# Mutating a minibinder against a Subtercola bulb-type lectin domain protein

The target is a bulb-type lectin domain-containing protein from Subtercola.

Target sequence: MNKYQKLAALFLVTASIVGGGLLPQAANAEASDVLVGWGNGDYVEYLPGYERVGSNGAKFAFQTDGNVVLYSSAGRPVWQSRTYGRGASKLSLQLDGNIVVYRADNTPLWSAGVSKHFSGYWSLRLSGTGASPRMTETNESSGSTTHWRIP

Starting binder sequence: MKRVVKRLLRTAYEQFVASGGDIDDVEFILVLVKPDIDSFLEGYSEEEVRLIKEVRRVAKEVKAGKASPEELAKALEELLKELA

Computed backbone of the complex, before any changes:
Amino acid sequence: MNKYQKLAALFLVTASIVGGGLLPQAANAEASDVLVGWGNGDYVEYLPGYERVGSNGAKFAFQTDGNVVLYSSAGRPVWQSRTYGRGASKLSLQLDGNIVVYRADNTPLWSAGVSKHFSGYWSLRLSGTGASPRMTETNESSGSTTHWRIP
Amino acid sequence: MKRVVKRLLRTAYEQFVASGGDIDDVEFILVLVKPDIDSFLEGYSEEEVRLIKEVRRVAKEVKAGKASPEELAKALEELLKELA
């Protein structure tokens, strides 16, 4: 059970106390999540097994088989890096804005193929519905620049 | 920069509350307030700087199990109120 399912159950209890029947979150299919941020001198690196579930129920995962996958809320893969079975050991969110799957010896297996010469703040954002999720990489310092997107 | 940080802090707060206090929903904002905080803080008041440092301190304590998620929520609320 993801954290948004747990939260919804908790709020049903508290909503009855308020006496209005108000749900804390509207039943909205669209997500607007920031899953991870990096930059300003700090990059981020994940090991296989890392995953995040968004508010729409979609899941972004760097799997133990080495694949990076975006799943719909129903568990259907809507995008993947195709890095399974190749010794993938690191998912790196780089200061140049590139996103790369590496082996332990730093051999690149896949990349988003986007690089910029900036310092700044980067984010991976999840949007869309649980059935049709989307992810983008945004440079938050620019506010409007999408550098990579899936599907 | 201040506008971007305020927007992202509000997003972090909203996600943190919605998740019932999951520190992962705030982690991304901690990148914005790094060791070179004085160069980051151009345009911030002394009170805003103090509150930003307090959020970072409390977030570290929550991550270490030494403070409650409610304490972090309160620190974020105070900072957002000051930035308003």

All structures and binding outcomes here are computer predictions, not measurements.

## D24Y+F28K

Both mutations fall in the binder's second helix, where Asp24 rests against target Arg52 and Phe28 covers target Val34, Val36 and Gly37. The pair is predicted to diminish binding, so the starting sequence remains the working design.

The variant has no reliable placement on the target. A charged lysine probably suits that nonpolar patch poorly, though the loss of Asp24 could also matter.

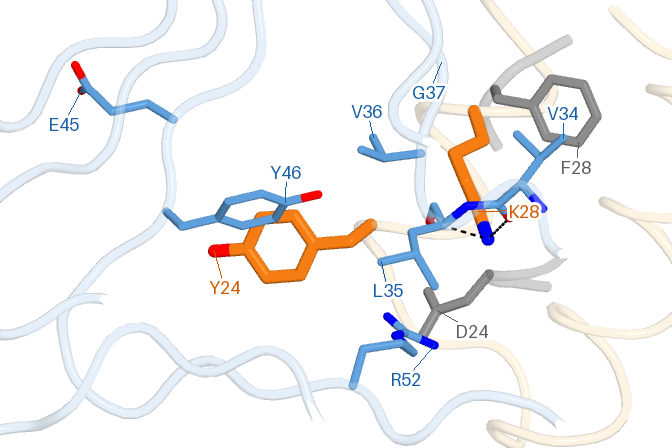
D24Y+F28K near target Val34, Gly37 and Arg52, with old side chains in gray, new ones in orange and target residues in blue. Each close-up shows one of several predicted models, with close polar atoms joined by dashes; a bond that most other predictions lack is treated as absent in the text.

## T11E

Thr11, in the binder's first helix, touches target Val34. Glutamate here is predicted to boost binding greatly, and T11E enters the working design.

Glu11 forms a salt bridge with Arg125, on a target strand. That arginine lies near the binder's Arg7 in the starting complex, so an acid may both add an attraction and ease a repulsion. The binder also shifts: its Val31 meets target Gly37 and Tyr121, while its Phe28 leaves target Val36.

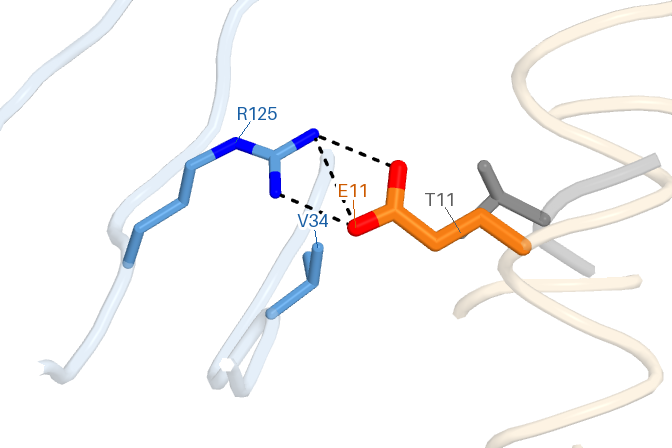
T11E with target Val34 and Arg125.

## L8M+Q15R

Along the first helix, Leu8 nestles against target Tyr121 and Glu140, while Gln15 touches target Val34 and hydrogen bonds to its backbone. Replacing both is predicted to diminish binding sharply, and neither mutation is kept.

No dependable bound structure emerges. Arginine may be unable to reproduce glutamine's backbone bond, but its effect cannot be separated from that of methionine.

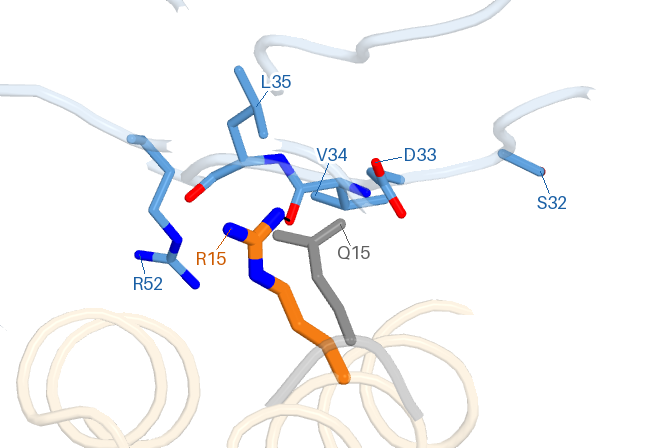
Q15R beside target Ser32, Asp33 and Val34.

## Q15V

This variant changes only binder Gln15, the hydrogen-bonding partner of target Val34. Predicted binding is greatly diminished, so glutamine stays.

The binder's position becomes uncertain. Valine is short, has no side-chain hydrogen-bonding group and is less comfortable in a helix. Glutamine's reach and amide group are probably what suit this stretch of target backbone.

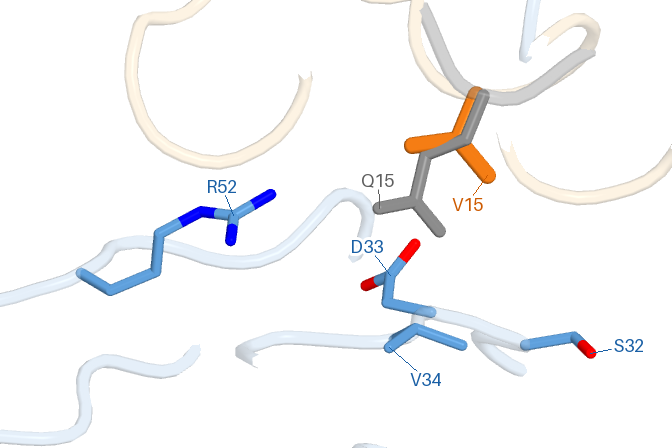
Q15V laid onto the working design's pose, near target Asp33 and Val34.

## V4N+E11D

In the working design, Val4 contacts Ser141 on a target loop, and Glu11 pairs with target Arg125. Together, these first-helix mutations are predicted to diminish binding severely, and the variant is set aside.

There is no trustworthy complex to inspect. Asparagine makes a nonpolar contact residue polar, while aspartate keeps the charge on a shorter side chain. This variant alone cannot show which change matters.

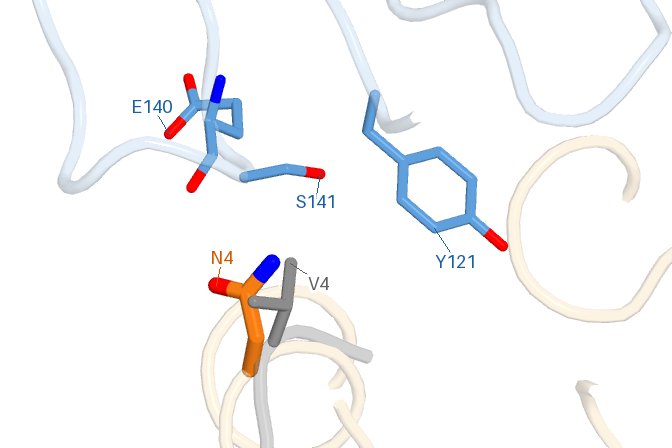
V4N laid onto the working design's pose, with target Tyr121, Glu140 and Ser141.

## A18T+S19L

Ala18 and Ser19 sit late in the binder's first helix, neither in steady contact with the target. Mutating them leaves predicted binding about the same, and the working design stands.

Leu19 now touches target Ser55, while Thr18 finds no lasting partner. As the binder shifts, target Arg52 trades a salt bridge with binder Asp24 for one with Asp22. Binder Asp24 hydrogen bonds to target Tyr46, and binder Val31 leaves target Gly37. The gains and losses may simply cancel.

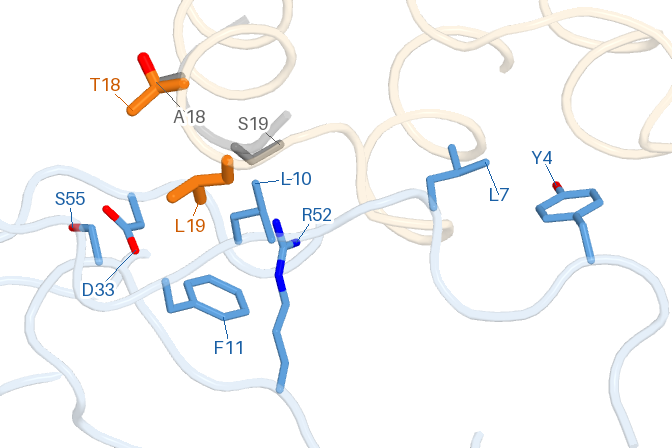
A18T+S19L with target residues including Asp33, Arg52 and Ser55.

## D22E+E70I

Binder Asp22 lies in the loop after the first helix, and Glu70 in the fourth helix. Neither has a consistent target partner. The pair is predicted to make little difference to binding and is not carried forward.

In a shifted pose, Glu22 forms a salt bridge with target Arg52, and Ile70 meets target Tyr4 and Leu7. Binder Ala73 and Lys74 also reach that tyrosine, and binder Glu77 pairs with target Lys3. Extra contact with the target's N-terminal segment apparently need not bring a benefit.

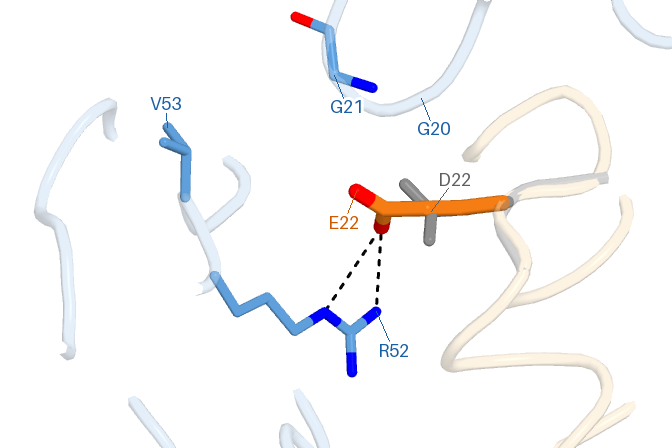
D22E near target Arg52 and Val53, with the old binder laid onto the new pose.

## V17W

Val17, in the binder's first helix, makes no sustained contact with the target. Tryptophan in its place is predicted to diminish binding substantially, so valine is retained.

Trp17 has no steady partner either, and the contacts do not explain the loss. The pose does move, perhaps because the bulky ring disturbs the binder's own packing.

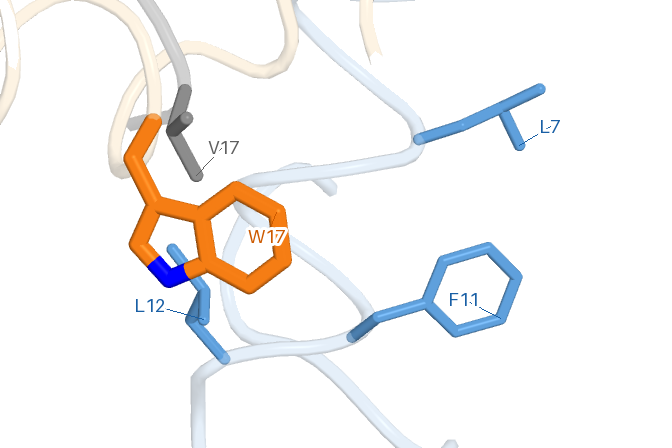
V17W with target Leu7, Phe11 and Leu12.

## E11N

Here a neutral amide replaces binder Glu11, the salt-bridge partner of target Arg125. The mutation is predicted to diminish binding steeply and is dropped.

The variant settles into no clear binding position. Asparagine can hydrogen bond but cannot balance arginine's charge, which suggests that negative charge is what this site needs.

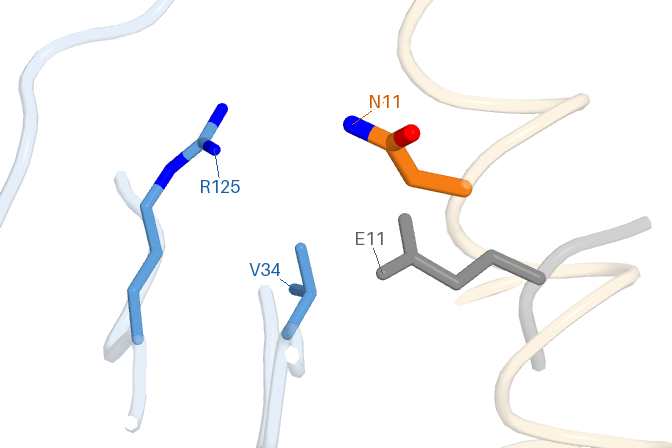
E11N beside target Val34 and Arg125.

## A18L+E70Y

Binder Ala18 and Glu70, in the first and fourth helices, both lack regular target contacts. With leucine and tyrosine there, predicted binding is much diminished, and the working design is unchanged.

The modelled complex is too uncertain to offer an explanation, and neither larger side chain can be singled out.

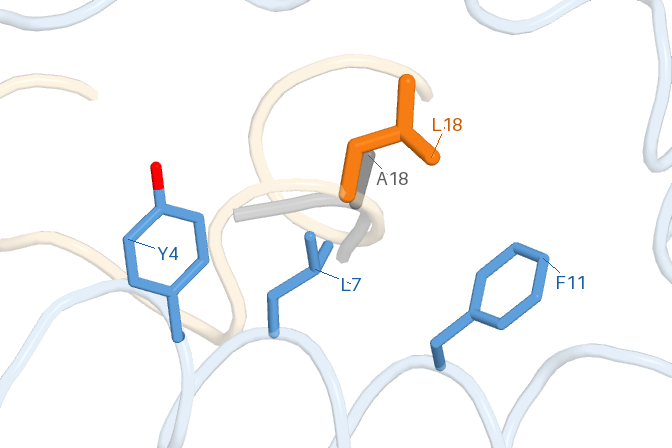
A18L with target Tyr4, Leu7 and Phe11.

## F16Y+L32M

Phe16 in the binder's first helix has no stable target contact, whereas Leu32 in the second leans on target Tyr121. This combination is predicted to diminish binding and is left behind.

The pose shifts, Met32 only grazes Tyr121, and Tyr16 remains unengaged. Branched leucine may fit the aromatic ring better than flexible methionine, although F16Y could contribute indirectly.

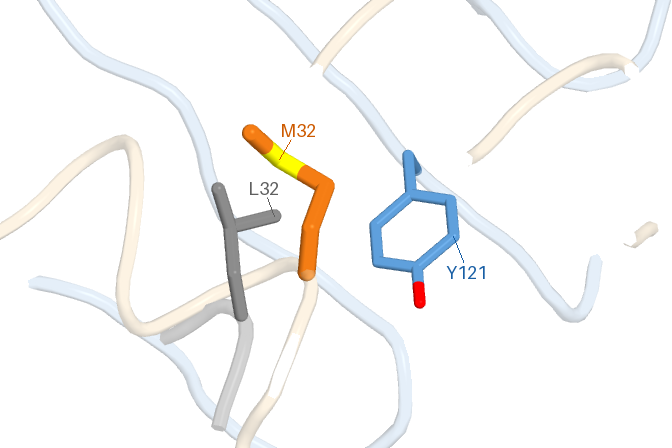
L32M and target Tyr121.

## F28V

The ring of binder Phe28 lies over Val34 and Gly37 on the target's strand surface. Shrinking it to valine is predicted to diminish binding heavily, so phenylalanine stays.

The binder can no longer be placed with confidence. Glycine has no side chain and leaves room for a broad ring, which valine, though also hydrophobic, is probably too small to replace.

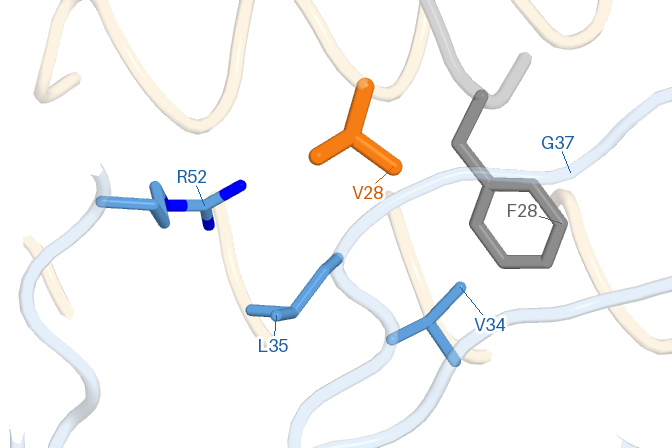
F28V with target Val34, Leu35 and Gly37.

## V17Y

Tyrosine now replaces binder Val17, which has no persistent target partner. The change is predicted to diminish binding and is not adopted.

The pose shifts without Tyr17 gaining a steady contact, so again the contacts give no reason. Taken with V17W, this suggests that the position tolerates large aromatic side chains poorly.

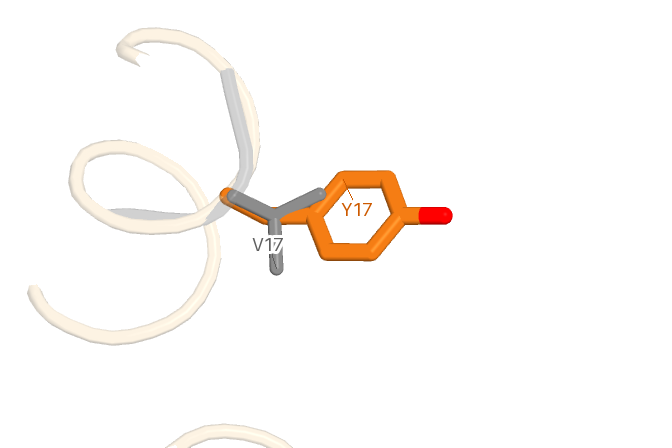
V17Y with the old binder laid onto the new pose and no target residue close enough to draw.

## Q15R+S19P

Binder Gln15 hydrogen bonds to the backbone of target Val34, while Ser19, a helical turn later, has no regular partner. Predicted binding is strongly diminished by the pair, and both original residues remain.

No convincing bound arrangement appears. Proline can disrupt a helix, but every variant that replaces Gln15 has fared badly, so losing its amide is a plausible cause too.

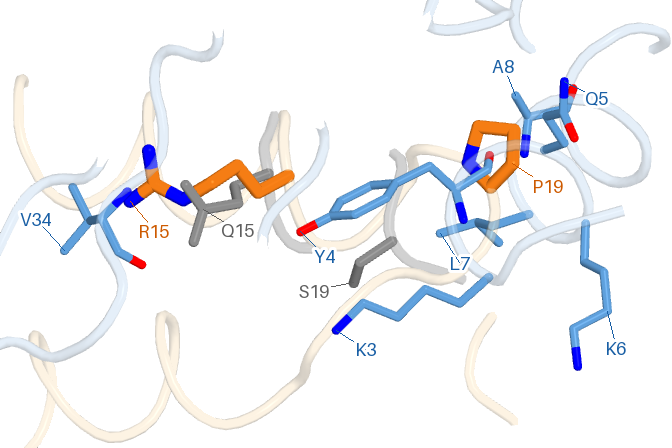
Q15R+S19P laid onto the working design's pose, with target residues including Lys3, Tyr4 and Val34.

## E11D+A18R

In the first helix, Glu11 pairs with target Arg125 and Ala18 has no steady contact. These mutations are predicted to boost binding, and both join the working design.

Asp11 keeps the salt bridge. Arg18 adds another with target Asp33 and hydrogen bonds to the backbone of target Ser32. The pose adjusts so that binder Asp22 takes over from Asp24 in pairing with target Arg52, Asp24 hydrogen bonds to target Tyr46, and binder Val31 leaves target Gly37.

Arginine's reach and charge offer a plausible explanation, but neither mutation is tested alone. Aspartate can evidently serve at position 11, hinting that the V4N+E11D loss involves Asn4, or that Asp11 needs support from Arg18.

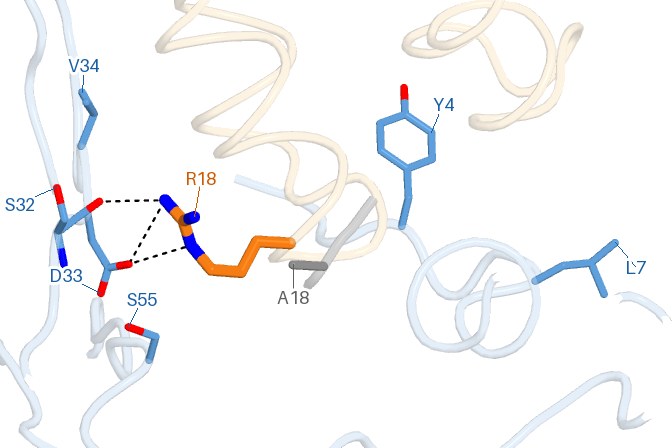
A18R with target Ser32, Asp33 and Val34.

## K63F+E70A

Lys63 and Glu70 sit in the binder's third and fourth helices, without lasting target contacts. Making both nonpolar is predicted to diminish binding drastically, and neither mutation is kept.

The binding position becomes unreliable, and no lost direct contact accounts for it. An effect on the binder's own fold is one possibility.

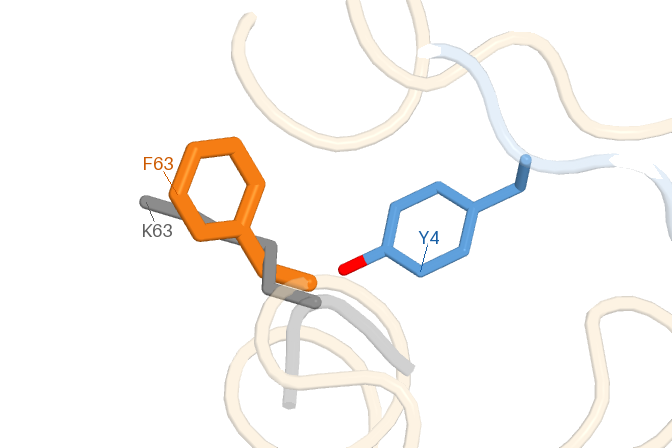
K63F laid onto the working design's pose, with target Tyr4.

## The resulting design

The best design of the series is the E11D+A18R variant. It differs from the start by T11D+A18R, which together are predicted to boost binding greatly, and its interface is modelled with confidence.

Final binder sequence: MKRVVKRLLRDAYEQFVRSGGDIDDVEFILVLVKPDIDSFLEGYSEEEVRLIKEVRRVAKEVKAGKASPEELAKALEELLKELA

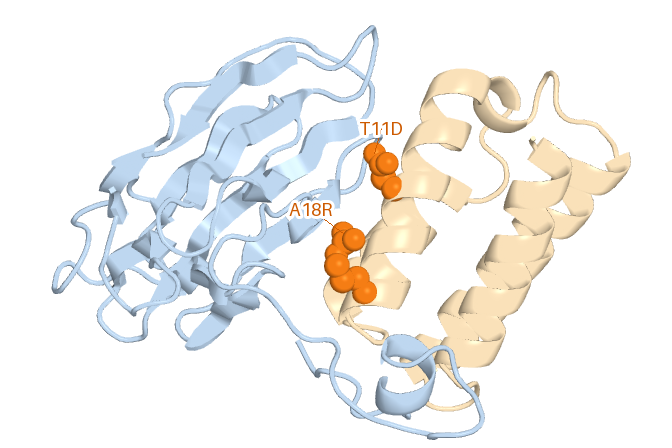
The whole final complex, with the target in pale blue, the binder in pale orange and the T11D+A18R side chains as orange spheres.

## What this target wants from a binder

The predictions favor matched charges along the binder's first two helices and their connecting loop. The clearest preference is an acid at position 11 facing target Arg125: glutamate, or aspartate accompanied by Arg18, which reaches target Asp33 and Ser32. In the final model, binder Asp22 and Asp25 also pair with target Arg52, binder Arg7 with target Glu140, and binder Lys34 with target Asp42, though none of these is tested alone.

The predictions also favor glutamine at 15 for the backbone of target Val34, and a broad aromatic ring at 28 over target Val34 and Gly37. Paired mutations give weaker support for keeping binder Leu8 and Leu32 against target Tyr121, binder Val4 against target Ser141, and binder Asp24, which hydrogen bonds to target Tyr46 and Tyr50.

They argue against a neutral residue at 11, replacing Gln15, shrinking Phe28 or putting a large aromatic at 17. Variants that trade charges at binder positions 63 or 70 for more hydrophobic residues bring no predicted gain, even when they add contact with the target's N-terminal segment.